# Designing a nanobody against a lipocalin-like protein

The target is a lipocalin-like domain-containing protein from Bacteroidota. Its binding site combines a short helix, strands with exposed hydrophobic side chains, and loops bearing several acidic residues.

Target sequence: MSNSLVGQWRADVNDNSTMNLYGDIIMEFQPNGNLIYTVFEEGNKSIIYLNYEIVDNYLITDQPSEPKKEITAFRLVDSTLELNYDGNKSVFIRIK

Starting nanobody: DVQLVESGGGLVHPGGSLRLSCAASGRTSRLYAMGWFRQAPGKDREFVAAIILSSGRTYYADSVQGRFTISRDNDKNSVYLQMNSLKPEDTAVYYCAALRKKLFVGLEQFYAYWGRGTQVTVSS

Predicted starting complex, target first:
């Protein structure tokens, strides 16, 4: 799959708004539409398996608790992925 | 640093209604979402409903969709669960919970704060 999100992206620990909203997480976008969401919290690691789609500049992901999908605007700048959810800008750095 | 207090539980006949309230106090400005979970005797705790505090977007478990409505009052740091068309299987202790980060509202392991619970009993 040739979309620009493919790879692994880690929340920018130096960006306060990202850490406040998301915390320490890694998102892995696979070419097949799988999204692996890893959460690091208090010495624990949780792995959540999701699906994603891209439509224009929107990232569409499923939600474990409800059939509605979540829609997040995104912007790629070099090795930085910017997400905008409800007006909140978050910064992720490509790590693979 | 955040305390959650539930109220409004009780005994009601099948088909009846109840409204649960949850008041949050302390450092509530850092909360992302608030929601309700419930636990029946001998069963695992399960997701009921959640609301995103900034947007008002709501989420419901399939078993309560169309019967329960979650809402909030920002000025009172409170959320409410209007429960209509109650069934005996809705009998449980209902817990208010709060989520600090944009994670998954249906997964209880991500909720940082929990109330003590309020009993709802639906019985003839």
């Amino acid at each position: 799959m040739s979309n620009s999100l493919v790879g692994q992206w880690r929340a920018d620990v130096n960006d306060n708004s990202t850490m406040n909203l998301y915390g320490d997480i890694i998102m892995e976008f696979q070419p097949n539409g799988n999204l692996i969401y890893t959460v690091f919290e208090e010495g624990n690691k949780s792995i959540i398996y999701l699906n994603y789609e891209i439509v224009d500049n929107y990232l569409i992901t499923d939600q474990p608790s409800e059939p509605k999908k979540e829609i997040t605007a995104f912007r790629l700048v070099d090795s930085t992925l910017e997400l905008n959810y409800d007006g909140n800008k978050s910064v992720f750095i490509r790590i693979k | 640093d955040v305390q959650l207090v539930e109220s409004g539980g009780g005994l009601v006949h099948p088909g009846g209604s109840l409204r649960l309230s949850c008041a949050a106090s302390g450092r509530t400005s850092r909360l992302y979402a608030m929601g309700w979970f419930r636990q029946a005797p001998g069963k695992d705790r399960e997701f009921v409903a959640a609301i995103i505090l900034s947007s008002g977007r709501t989420y419901y478990a399939d078993s309560v969709q169309g019967r329960f409505t979650i809402s909030r009052d920002n000025d009172k740091n409170s959320v409410y669960l209007q429960m209509n068309s109650l069934k005996p299987e809705d009998t449980a202790v209902y817990y208010c919970a709060a989520l600090r980060k944009k994670l998954f509202v249906g997964l209880e392991q991500f909720y940082a704060y929990w109330g003590r619970g309020t009993q709802v009993t639906v019985s003839s």

Residues are numbered sequentially along each chain, without an antibody numbering scheme. All structures and binding outcomes here are computed, not measured in the lab.

Most starting contacts come from the nanobody's CDR3. Its R100 and K102 form salt bridges with target E41 and E70, while K101 and K102 hydrogen-bond to the backbone of the target's helix. Binder L103, F104, L107 and F110 cover a largely hydrophobic patch that includes target Y37, V39, I48 and L50. Each design adds mutations to the current lead, initially this starting nanobody, and is compared with it.

## 1. R57K

R57K, in CDR2, leaves predicted binding about the same. The arginine only grazes target Y85, whereas the lysine forms a salt bridge with target E70. Meanwhile, the backbone of binder G106 loses its hydrogen bond to target S65, so the two changes may offset each other. The current lead keeps R57.

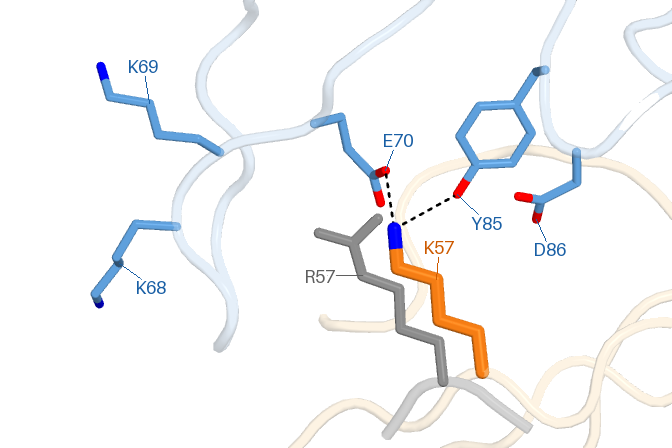
R57K near target E70, Y85 and D86, with the old side chain gray, the new one orange and target residues blue. Here and below, any dashes link polar atoms that lie close in one sampled model; some don't hold up in repeat predictions, and the text doesn't count them.

## 2. Y59V

With Y59V in CDR2, there is no appreciable predicted change. Both tyrosine and the much smaller valine rest against target E66, which suggests that this contact does not require an aromatic ring. Y59 stays.

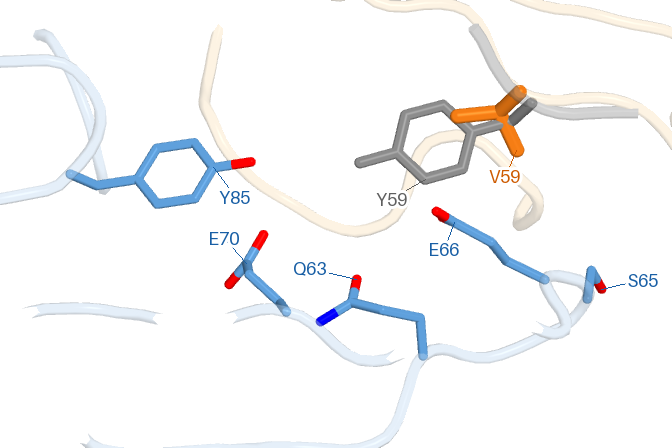
Y59V beside target Q63, S65 and E66.

## 3. I52E

The CDR2 mutation I52E brings a predicted gain. Isoleucine has no stable contact with the target, but glutamate accepts a hydrogen bond from target Y85. It also puts a negative charge near target D86, normally a drawback. The new bond apparently outweighs that repulsion, and this design becomes the current lead.

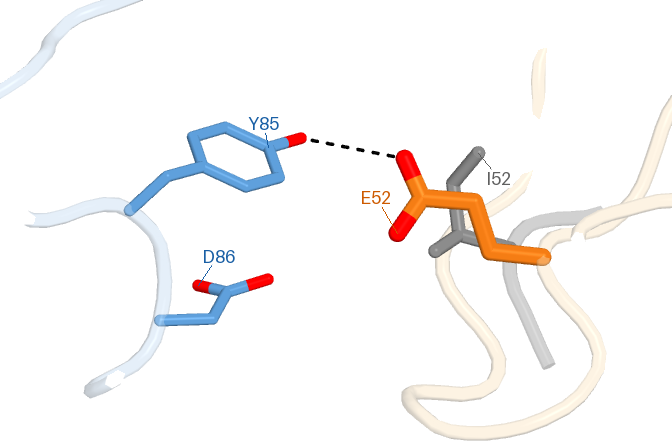
I52E with target Y85 and D86.

## 4. S55Y/L103M/L107M

Together, S55Y/L103M/L107M give a predicted loss. In CDR2, S55 only brushes target D86, while the tyrosine lies against target Y85 and D86 and hydrogen-bonds to N88. In CDR3, M103 keeps leucine's contact with target V39, but M107 retains only target I48, releasing P64. Binder F110 also leaves target V39.

Flexible methionines may fit the hydrophobic patch less well, though no single mutation can be blamed. The added CDR2 contacts do not save the combination, and it is dropped.

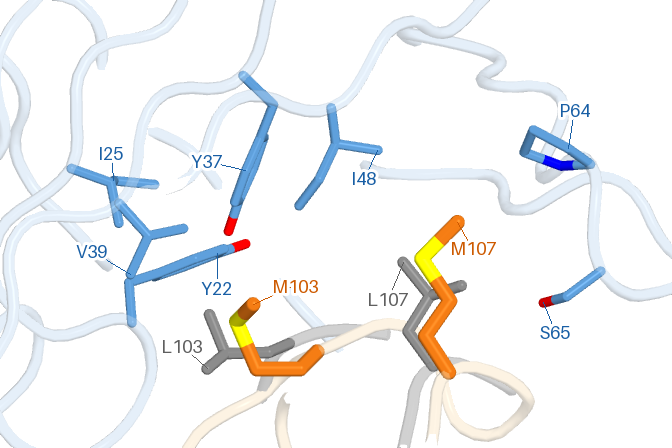
L103M and L107M near target V39, I48 and P64.

## 5. T58S

T58S, in CDR2, is essentially neutral in the prediction. The backbone of T58 hydrogen-bonds to target K68, whereas S58 makes only glancing contact with it. That bond seems to contribute little, and the current lead is unchanged.

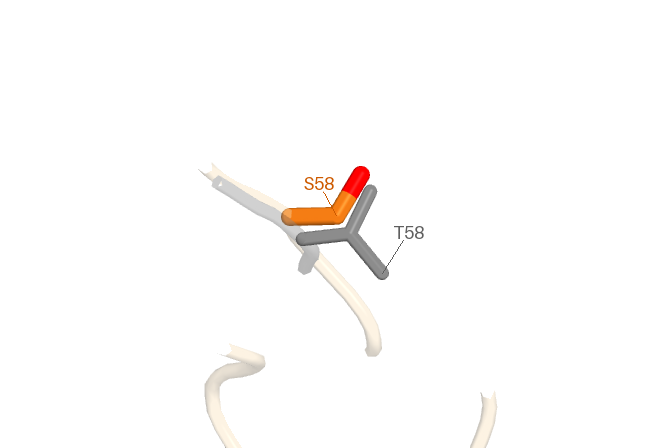
T58S, with no target residue close enough to be drawn.

## 6. R30I/G106S/L107E

A predicted loss follows R30I/G106S/L107E. In CDR1, position 30 gives up a marginal contact with target N20. In CDR3, serine adds a hydrogen bond to target S65 where glycine only skimmed the loop. E107 still touches target I48 but loses leucine's contact with P64.

Placing a carboxylate against a hydrophobic side chain is a plausible cost, since it must shed water without finding a polar partner. The mutations are not separated here, however, and none is kept.

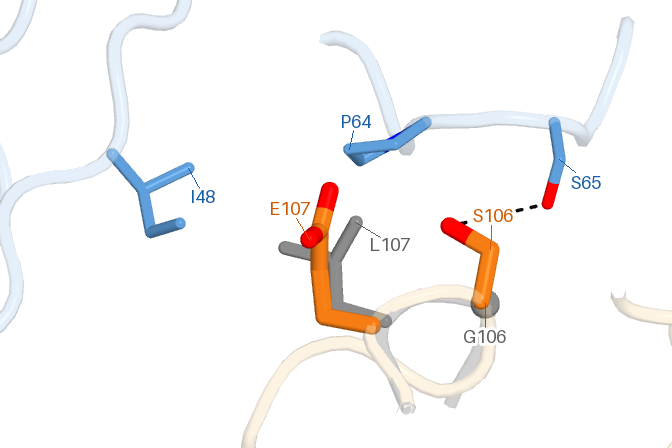
L107E and G106S with target I48, P64 and S65.

## 7. Y32M

On its own, Y32M in CDR1 produces a predicted loss. Methionine touches target L21 just as tyrosine does, and binder Y59 even gains a contact with target Q63, so the contacts do not explain the result. A broad, rigid ring may simply cover L21 better than a flexible chain. Y32 is retained.

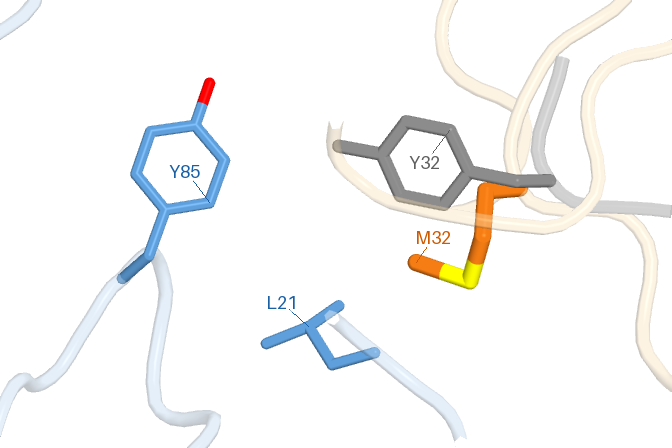
Y32M near target L21 and Y85.

## 8. G106L

For G106L in CDR3, the result is a predicted loss. Glycine sits lightly against target P64 and S65, while leucine presses on S65 and E66. Other contacts disappear: binder R57 loses its salt bridge to target D86, binder Y59 leaves target E66, and binder L107 leaves target P64. The bulky side chain probably wedges its neighbors away from the target. The current lead keeps glycine.

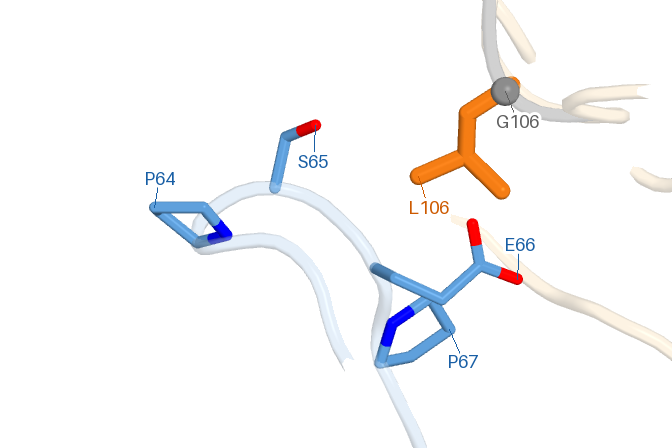
G106L against target P64, S65 and E66.

## 9. L103Y

L103Y, in CDR3, yields a predicted gain. Leucine contacts only target V39. Tyrosine preserves that contact, extends along target E41 and hydrogen-bonds to it. This chemistry suits a boundary between nonpolar and charged surface, with the ring covering the valine and the hydroxyl available to the carboxylate. The current lead now carries I52E/L103Y.

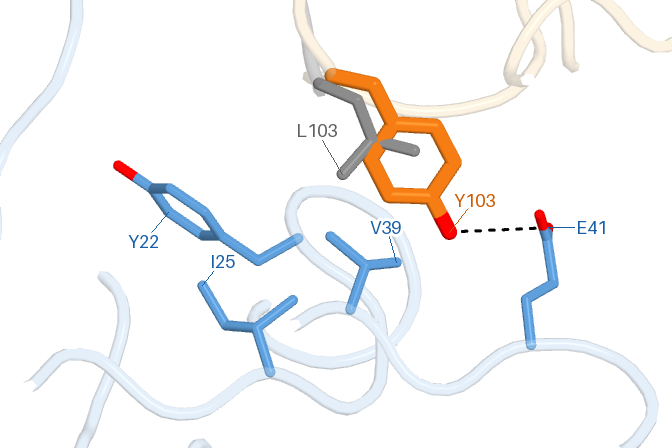
L103Y with target Y22, V39 and E41.

## 10. L99Q/V105P/G106S

The CDR3 combination L99Q/V105P/G106S gives a predicted gain. Position 99 has no lasting target contact before or after. P105 just reaches target Q63, where valine had no stable partner, and S106 replaces glycine's light touch with a hydrogen bond to the backbone of target P64.

Elsewhere, binder R57 settles against target Y85, binder Y59 trades its contact with target E66 for a hydrogen bond to Y85, and binder F104 leaves target P64. Proline may stiffen the loop while serine anchors it, but the credit belongs to the set: G106S is also part of the loss in design 6. All three mutations join the current lead.

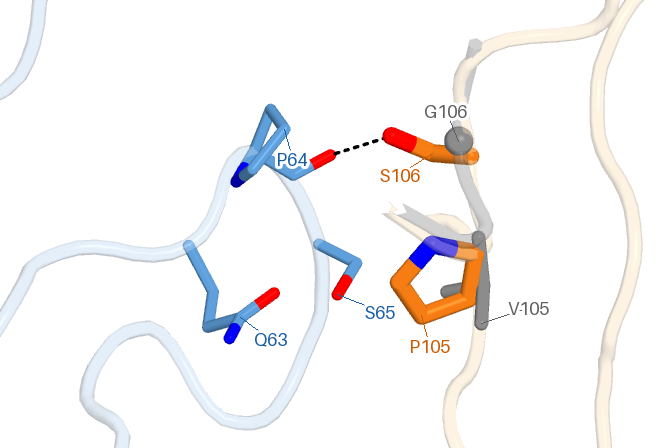
G106S and V105P beside target Q63, P64 and S65.

## 11. Y59P/Y103F/F110V

Y59P/Y103F/F110V causes a large predicted loss. No reliable complex is obtained, so only the former contacts can guide us. In CDR2, proline removes the tyrosine that touches target Q63 and hydrogen-bonds to Y85. In CDR3, F103 lacks the hydroxyl for target E41, and V110 is much smaller than the ring covering target V39, S46 and I48. Any of these could contribute, and the current lead stands.

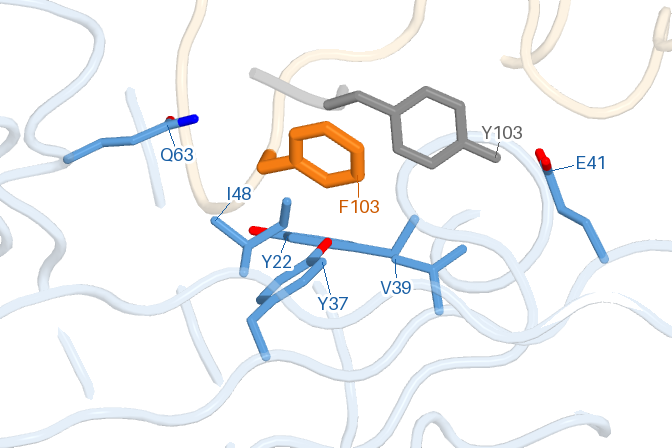
Y103F with target Y22, V39 and E41.

## 12. T58K/Y103D/L107I

With T58K/Y103D/L107I, the predicted loss is large, and the binder's placement is too uncertain to read new contacts. In the current lead, T58 only grazes target E66 and P67, Y103 engages target V39 and E41, and L107 rests on target I48. Aspartate at 103 is a reasonable suspect, since it removes the ring and could repel target E41, but it is not tested alone. The set is discarded.

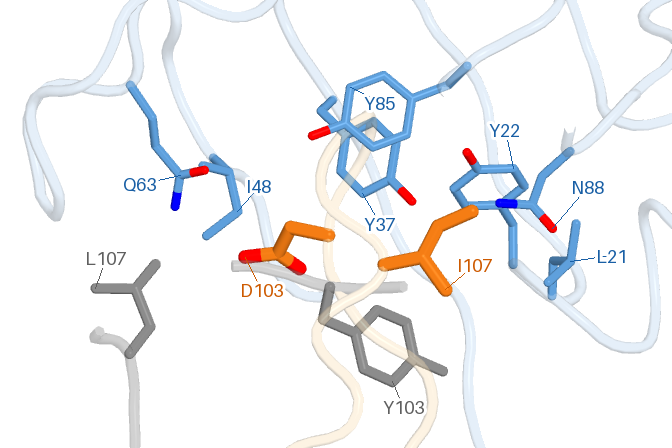
Y103D and L107I with target Y22, Y37 and I48.

## 13. T58F/K102P/F110S

T58F/K102P/F110S leads to a large predicted loss, with no dependable binding arrangement. T58 has little contact to lose, but K102 lies against target L21, Y22 and Y85, forms a salt bridge with E70, and hydrogen-bonds backbone to backbone with L21. Proline has neither the charge nor a backbone NH. Serine at 110 also removes the ring from the hydrophobic patch. Both are plausible causes, and none of the three mutations is carried forward.

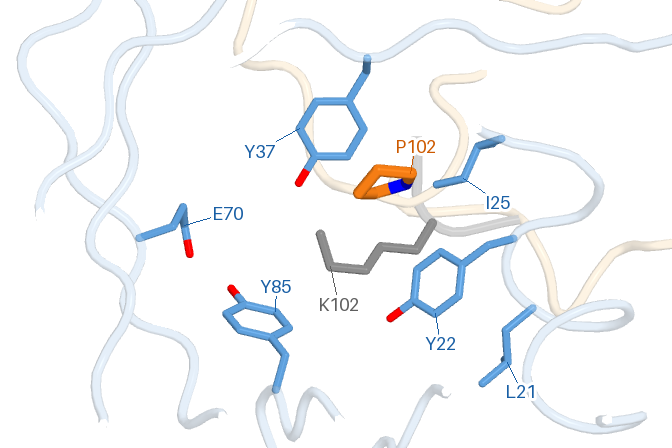
K102P among target L21, Y22, E70 and Y85.

## 14. Y103I

The single mutation Y103I results in a large predicted loss. Isoleucine still touches target V39, but tyrosine's packing and hydrogen bond with target E41 are gone. Binder R100 also loses a salt bridge to target E42, although binder K101 gains contact with target Y22. Hydrophobic contact alone seems unable to replace tyrosine's reach to the acidic edge, so Y103 stays.

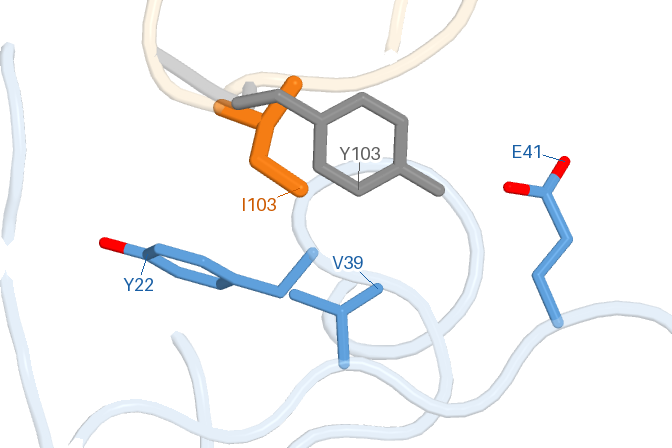
Y103I near target Y22, V39 and E41.

## 15. Y103L

Restoring the original leucine with Y103L gives a predicted loss. Again the contact with target V39 survives while those with E41 vanish, and this time binder R100 loses its salt bridge to target E41. The result mirrors design 9, and the current lead keeps tyrosine. The loss is smaller than with isoleucine, perhaps because branching next to the backbone suits this loop poorly.

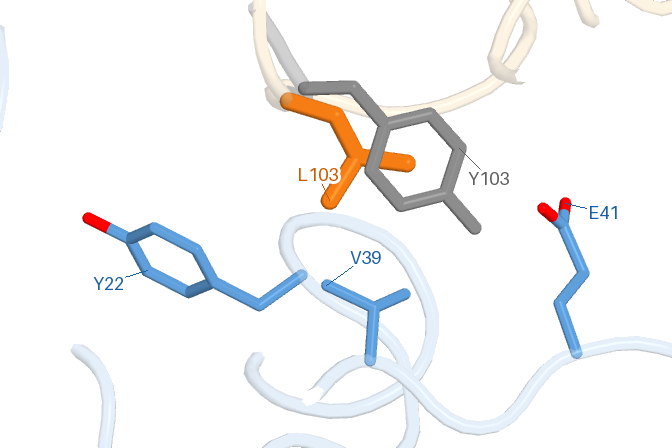
Y103L near target Y22, V39 and E41.

## 16. Y32N/K101V/F104L

For Y32N/K101V/F104L, the predicted loss is large, and no trustworthy complex emerges. In the current lead, Y32 covers target L21, K101 hydrogen-bonds to the backbone of target M19 and touches G23, and F104 spans target Y37, I48 and L50. Each replacement is smaller, so several anchors may weaken at once. Their separate effects are unknown, and the mutations are dropped.

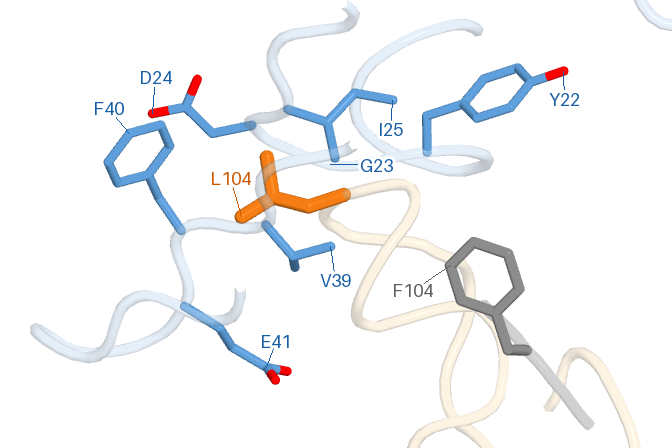
F104L laid onto the earlier design's pose, with target Y22, I25 and V39.

## What the predictions favor

The best nanobody overall is design 10, carrying I52E/L99Q/L103Y/V105P/G106S. It shows a large predicted gain over the start, and its interface is modelled with confidence.

Final nanobody: DVQLVESGGGLVHPGGSLRLSCAASGRTSRLYAMGWFRQAPGKDREFVAAIELSSGRTYYADSVQGRFTISRDNDKNSVYLQMNSLKPEDTAVYYCAAQRKKYFPSLEQFYAYWGRGTQVTVSS

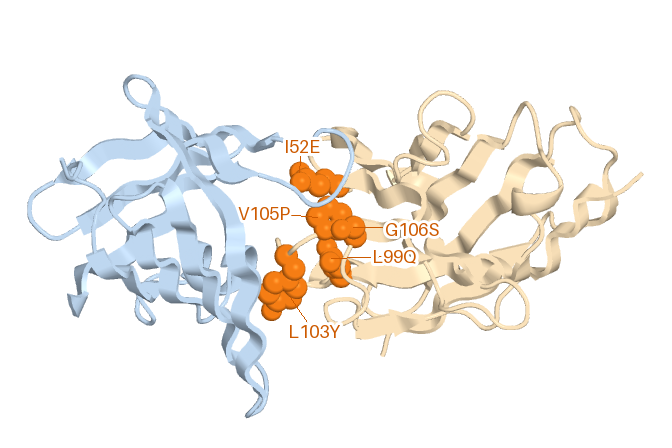
The final complex, with the target pale blue, the binder pale orange and side chains that differ from the start as orange spheres.

CDR3 carries the modelled interface. The clearest preference is for tyrosine at binder position 103, covering target V39 and hydrogen-bonding to E41. Around it, basic R100 and K102 meet target E41, E42 and E70, K101 holds the helix backbone, and hydrophobic F104, L107 and F110 cover the patch around target I48. These neighbors look worth preserving, although that rests on contacts and combined mutations.

Beyond CDR3, the predictions favor tyrosine over methionine at 32, against target L21, and glutamate at 52, bonding to target Y85. Binder positions 57 to 59 tolerate the single mutations tried early on, though R57 and Y59 both bond to target Y85 in the final model. Position 106 appears to need a small residue, with serine favored in the company of Q99 and P105.

The predictions argue against bulk at 106, leucine or isoleucine in place of Y103, and shrinking several anchors together. They favor a binder that keeps the hydrophobic patch covered and reaches the polar groups around its edge.